The target is an acyl carrier protein from Actinomycetes.

Target sequence: MLVSDRLRRVFIAALELEEDVEVLELRHGGHPRWDSLGHLALLVAIEDEFEVEIDSEQLISIDSFPMALKILADLGIADHAGSSKSSGVESPPL

Starting binder sequence: PPPSPEEEERRRRELFRALVEAYEAIRRGGSPDVGADAIRELEEIDPDEAERALIFFEELARRQ

The two are predicted to dock like this:
Amino acid sequence: MLVSDRLRRVFIAALELEEDVEVLELRHGGHPRWDSLGHLALLVAIEDEFEVEIDSEQLISIDSFPMALKILADLGIADHAGSSKSSGVESPPL
Amino acid sequence: PPPSPEEEERRRRELFRALVEAYEAIRRGGSPDVGADAIRELEEIDPDEAERALIFFEELARRQ
């Protein structure tokens, strides 16, 4: 299962979202479920799923699904191609 | 007089930072009481969020 697929499931479970939610449109403070506590619950769920530790500066920087993917990649959790230049370069954010 | 939207945002940011600090302290084996003041202040803004925060920190401390 891709890291992005795992992270999407974590977001849905931690924030109690609908299965068809557009995770790319979620923003901290922009969705009623992603309030301050939802933010912390999401962190704990991410740490549990990926067995990593996220410090407070990283936690504060996670304001969207793509930023969470970036933080995981910085911690070494990526689909291996996450550091490659030849793949995913032309995938525009939505 | 009611607080301005800017004052409310600042207060929420300060409370969020306090909650993050409480989380860090509990993760290092500290007392769950570290976040009690922040949760108490959160009750004045959003009682439902404060209740969820209390449950969250109690569960986190239990896992330590």

All structures and outcomes here are computed predictions, plausible but untested by experiment.

Round 1. What does E24V do in the binder's first helix?

Result: The design is predicted to bind better and becomes the template, the sequence that further mutations build on. Glu24 hydrogen-bonds to the backbone of the target's Ser56, whereas valine rests against that residue. The binder's Val20 also gains contact with target Leu43 and Ile60, suggesting that a compact nonpolar side chain helps the helix settle.

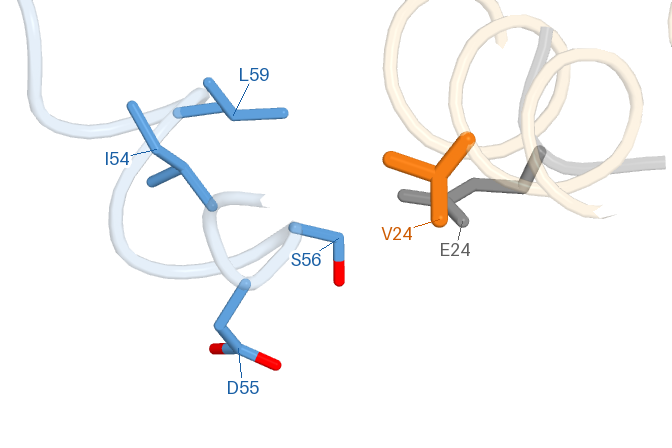
E24V, with the old side chain gray, the new one orange, and target Ile54, Asp55, Ser56 and Leu59 blue. Dashes in these pictures mark polar contacts in a single prediction; only those that persist from model to model count as bonds in the text.

Round 2. How does R27A+F57W fare, shrinking a residue in helix 1 and enlarging one in helix 3?

Result: A weaker binder is expected, so the template stays. Alanine gives up Arg27's salt bridges to target Glu47 and Asp48, and tryptophan loses Phe57's contact with target Leu40. Either loss could be responsible.

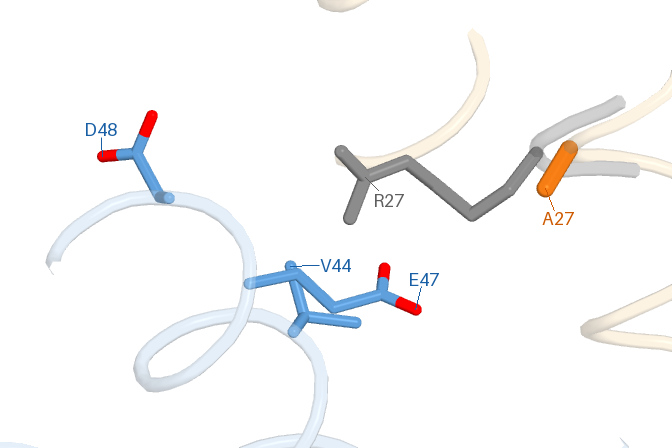
R27A beside target Val44, Glu47 and Asp48.

Round 3. What follows from F16Y+R28F, both in helix 1?

Result: The pair is predicted to bind far worse and is dropped. In the template, Phe16 lies against target His28, His39 and Ile60, while Arg28 forms salt bridges with target Glu47 and Glu53. The mutant cannot be placed reliably on the target, so its contacts and the cause remain uncertain.

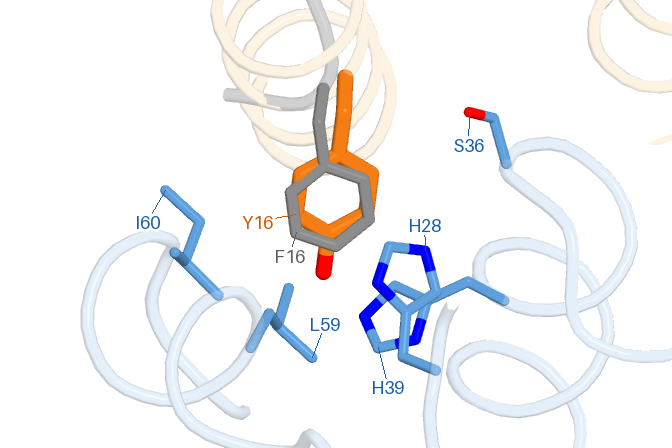
F16Y near target His28, His39 and Ile60.

Round 4. Does it matter if L19I moves a side-chain branch in helix 1?

Result: Yes, this variant is predicted to bind worse and is set aside. Isoleucine meets target Leu40 more fully than leucine, but the binder's Tyr23 loses its hydrogen bond to the target's Leu43 backbone, and binder Arg28 its salt bridge to target Glu47. The local gain may disturb the fit farther along.

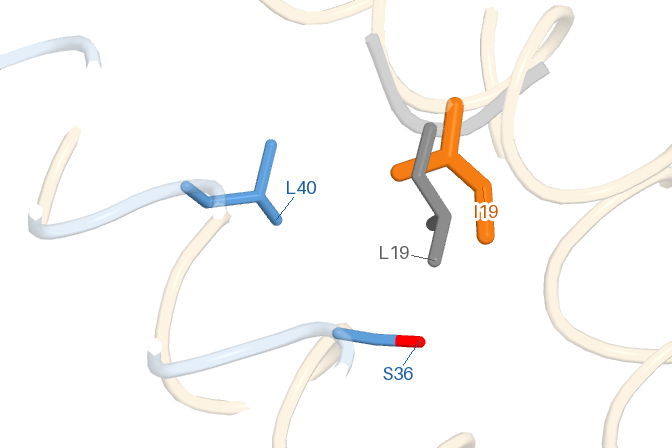
L19I with target Ser36 and Leu40.

Round 5. What happens when F56L removes a ring from helix 3?

Result: Predicted binding is about the same, and the template keeps Phe56. Leucine still touches target Leu40 and Val44, though no longer Leu37. A smaller hydrophobic group apparently covers this nonpolar patch adequately.

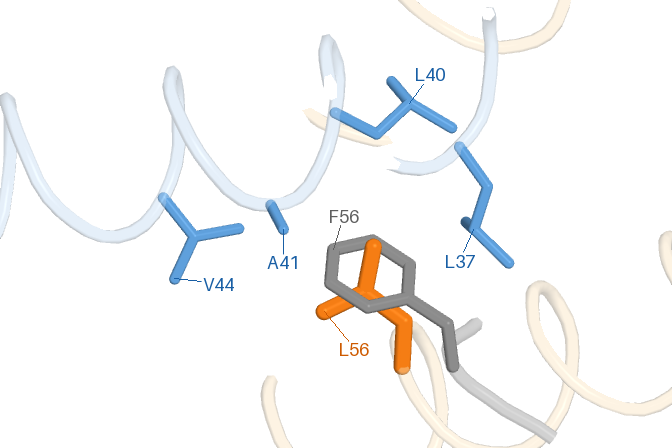
F56L facing target Leu37, Leu40, Ala41 and Val44.

Round 6. And if F56Y adds a hydroxyl to that ring?

Result: This version is expected to bind about as well as the template, which is retained. Tyrosine keeps the contacts with target Leu37, Leu40 and Val44 and adds Ala41, while binder Tyr23 loses its hold on target Leu43. The changes may offset each other.

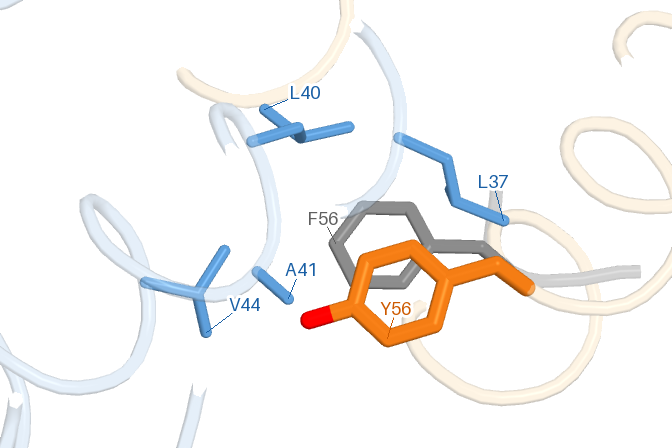
F56Y facing target Leu37, Leu40, Ala41 and Val44.

Round 7. What comes of V24L+F57L, placing a leucine in each of helices 1 and 3?

Result: The design is predicted to bind worse, and neither mutation is kept. Leu24 reaches target Leu59 as well as Ser56, and Leu57 preserves the contact with target Leu40. However, binder Tyr23 and Arg28 lose hydrogen bonds to the target's backbone. Extra bulk at position 24 might shift the helix, but the two mutations cannot be separated here.

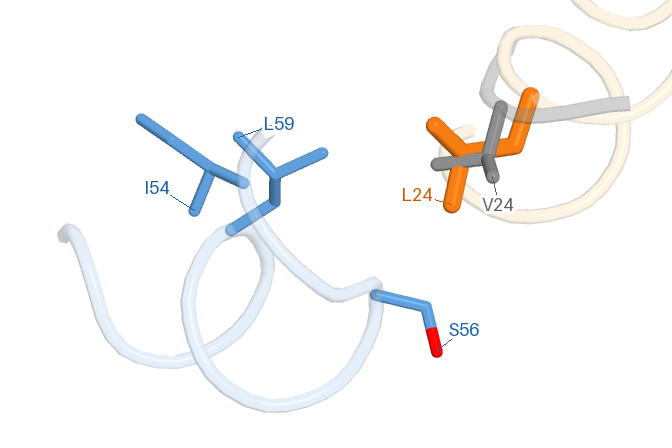
V24L beside target Ile54, Ser56 and Leu59.

Round 8. How does helix 1 respond to the smaller, polar ring of F16H?

Result: A far stronger binder is expected, and it becomes the template. Like phenylalanine, histidine sits against target His28 and His39, but it replaces packing against target Ile60 with a hydrogen bond to that residue's backbone. A compact ring that can also hydrogen-bond seems to suit this partly polar site, even though binder Arg28 loses its salt bridges.

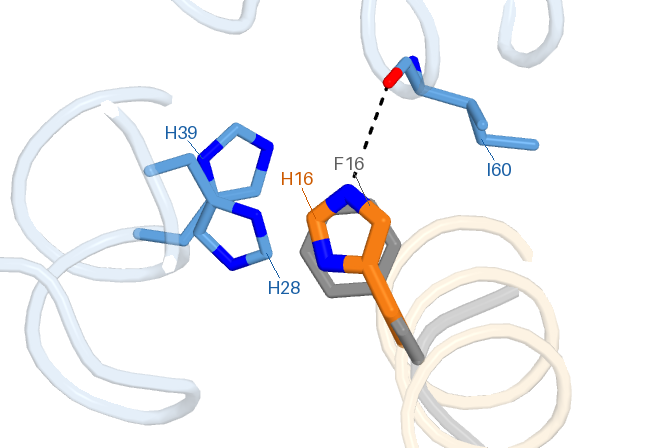
F16H among target His28, His39 and Ile60.

Round 9. What is the effect of L60Y, near the end of helix 3?

Result: It is predicted to bind worse, leaving the template unchanged. Tyrosine packs against target Val44, which leucine only grazes. Meanwhile binder Arg27 trades its salt bridge with target Asp48 for contacts with Glu47, Glu53 and Ile54, and binder Tyr23 loses its hydrogen bond to target Leu43. This rearrangement may cost more than it returns on this template.

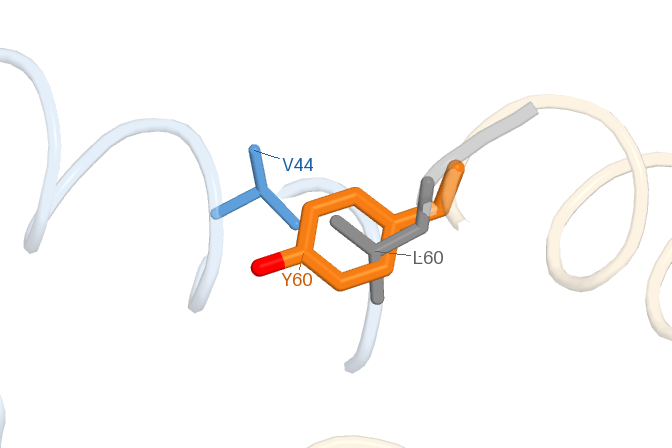
L60Y next to target Val44.

Round 10. What if R17Q+E21K alters the charges along helix 1?

Result: The pair is expected to make a weaker binder and is discarded. Lys21 removes Glu21's likely repulsion from target Glu57 but finds no lasting partner. Gln17 still touches target Ile60, yet lacks Arg17's salt bridge to Glu57. That bridge may matter more than relieving the repulsion.

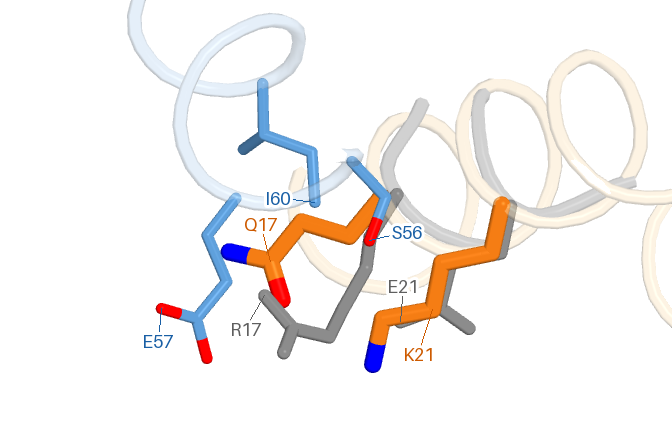
R17Q+E21K with target Ser56, Glu57 and Ile60.

Round 11. Where does P3L+E49M lead, changing the opening loop and helix 3?

Result: The design is predicted to bind better and is the new template. Glu49 hydrogen-bonds to target Ser36 and Leu37 but brings a negative charge close to target Asp35. Neutral methionine lies against Asp35 and Leu37 instead, and binder His16 gains a hydrogen bond to Ser36. Removing the repulsion is a plausible reason, since position 3 makes no stable target contact, though neither mutation is tested alone.

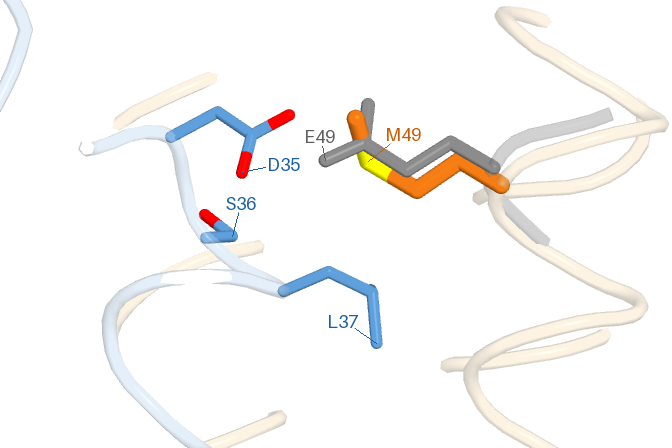
E49M beside target Asp35, Ser36 and Leu37.

Round 12. How about Y23K+R63F, in helices 1 and 3?

Result: A far weaker binder is expected, and the template stands. Lys23 forms a salt bridge with target Glu47 and touches Leu40, Val44 and Leu59, but lacks tyrosine's packing against Leu43. Arg63 only brushes the target, and Phe63 finds no steady contact. A slender charged chain may be a poor substitute for a broad ring at position 23, although R63F could contribute.

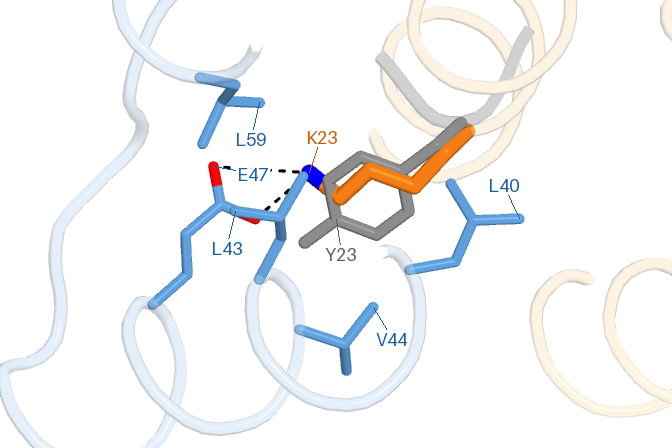
Y23K among target Leu40, Leu43, Val44, Glu47 and Leu59.

Round 13. What does a large ring do in helix 1, with V24Y?

Result: The variant is predicted to bind far worse, so Val24 stays. Valine touches only target Ser56, while tyrosine packs and hydrogen-bonds along Ile54, Asp55 and Ser56. Yet binder His16 loses target His28, and binder Arg17 loses target Glu57 and Ile60. The ring probably levers the helix out of position despite its own added contacts.

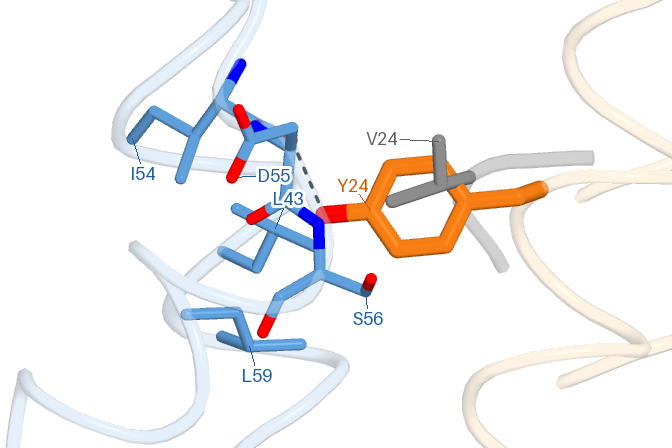
V24Y alongside target Ile54, Asp55 and Ser56.

Round 14. What happens when F56W+F57M replaces neighboring phenylalanines in helix 3?

Result: This design is expected to be a far weaker binder and is not kept. Trp56 contacts target Leu37 and Ala41 in place of Leu40 and Val44, while Met57 stays on Leu40. Binder His16 also loses its hydrogen bond to target Ser36. Both tolerated replacements at position 56 retain Leu40 and Val44, so leaving them may be costly, though F57M may share the blame.

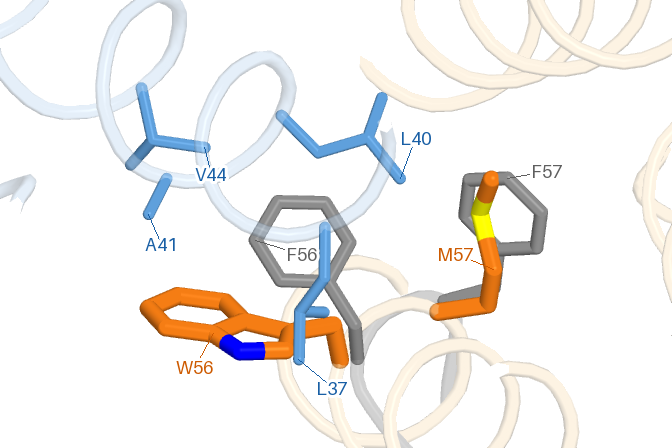
F56W+F57M opposite target Leu37, Leu40, Ala41 and Val44.

Round 15. Does E8L+P32A, in helices 1 and 2, change anything?

Result: The design is predicted to bind better, and both mutations enter the template. Neither position holds a target contact before or after, so the interface offers no explanation. Leucine and alanine both favor helices, which makes an effect on the binder's own fold conceivable.

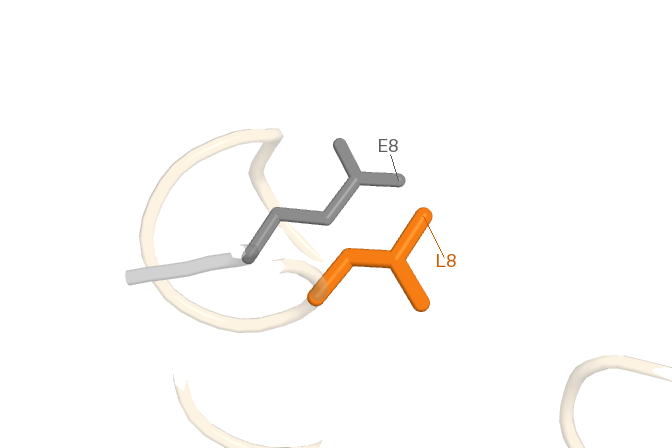
E8L, with no target residue near enough to draw.

Round 16. What about R13E+I26V, a charge reversal and a small trim in helix 1?

Result: Expected binding is essentially unchanged, and the pair is not adopted. Neither the old nor the new residues engage the target steadily. Binder His16 gains packing against target Ser36, with no evident benefit.

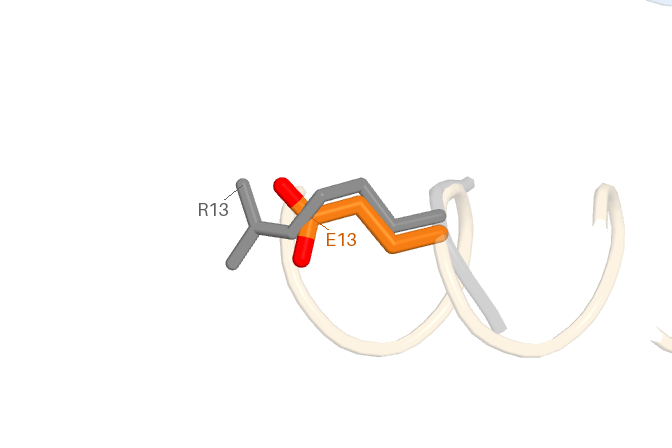
R13E, with no target residue within drawing range.

Round 17. How does L19Q+Y23F fare, making one helix 1 residue more polar and another less so?

Result: It is predicted to bind far worse and is dropped. Gln19 only skims target Leu40, against which Leu19 packs. Phe23 keeps nonpolar contacts but loses tyrosine's hydrogen bonds to target Glu47 and the Leu43 backbone, along with its contact with Leu59. Both the weakened packing and the missing hydroxyl may count.

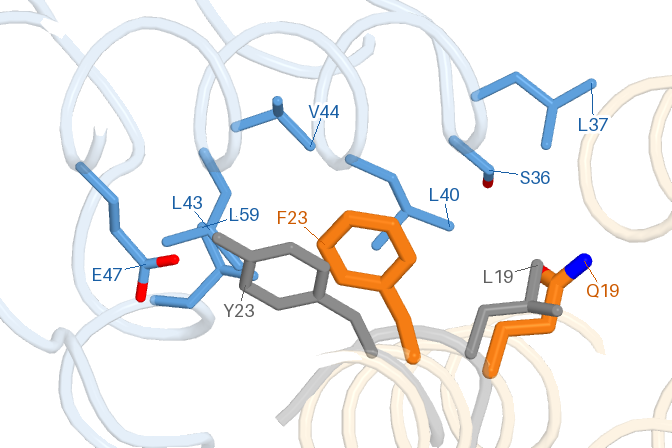
L19Q+Y23F near target Leu40, Leu43, Glu47 and Leu59.

Round 18. What does I26V+G30E+L54R+L60Y do, spread over helix 1, a loop and helix 3?

Result: A stronger binder is expected, and all four mutations are kept. Only Tyr60 has a steady target contact, packing against Val44 where leucine barely reaches. The contact changes mirror round 9, where L60Y alone is predicted to bind worse, so they do not explain the gain. The accompanying mutations or the newer template may make the difference.

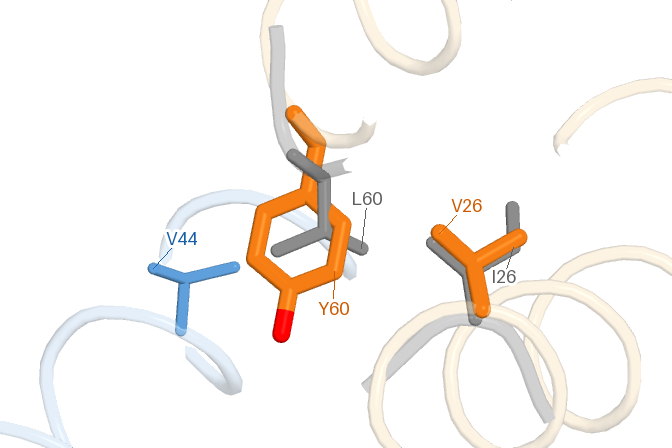
I26V+L60Y with target Val44.

The best design overall is that of round 18, which is predicted to bind far better than the start. It carries P3L+E8L+F16H+E24V+I26V+G30E+P32A+E49M+L54R+L60Y.

Final binder sequence: PPLSPEELERRRRELHRALVEAYVAVRRGESADVGADAIRELEEIDPDMAERARIFFEEYARRQ

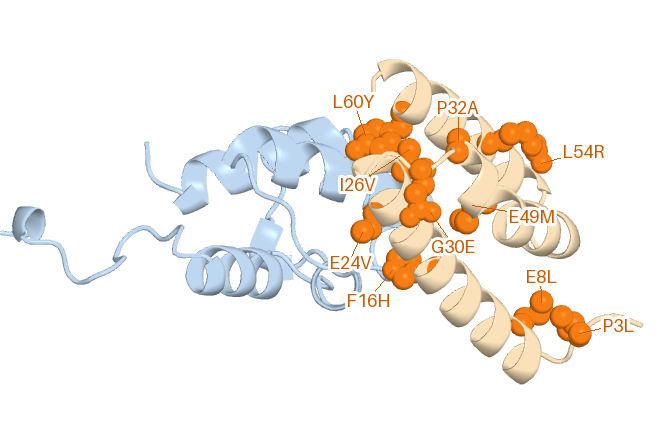
The final complex, with the target pale blue, the binder pale orange, and side chains that differ from the start as orange spheres.

The predictions favor a binder that covers this target's hydrophobic surface with two helices and places polar partners around its edge. On helix 1, they favor histidine at 16 beside target His28, Ser36 and His39, leucine at 19, and compact valines at 20 and 24. Tyr23 supplies both a ring for target Leu43, Val44 and Leu59 and a hydroxyl for Glu47. Binder Arg17 and Arg27 pair with target Glu57 and Glu47, respectively, though the evidence for these arginines and for Tyr23 comes from combined mutations.

On helix 3, the favored designs put neutral Met49 beside target Asp35 and Leu37, and Phe57 on target Leu40. Position 56 accepts phenylalanine, leucine or tyrosine, each covering target Leu40 and Val44, while the value of Tyr60 appears to depend on context.

The predictions argue against bulk at binder position 24 and, more tentatively, against tryptophan at 56 or 57, an acid at 49, or losing the salt bridges at 17 and 27. Above all, they favor adding a contact only when the rest of the interface can accommodate it.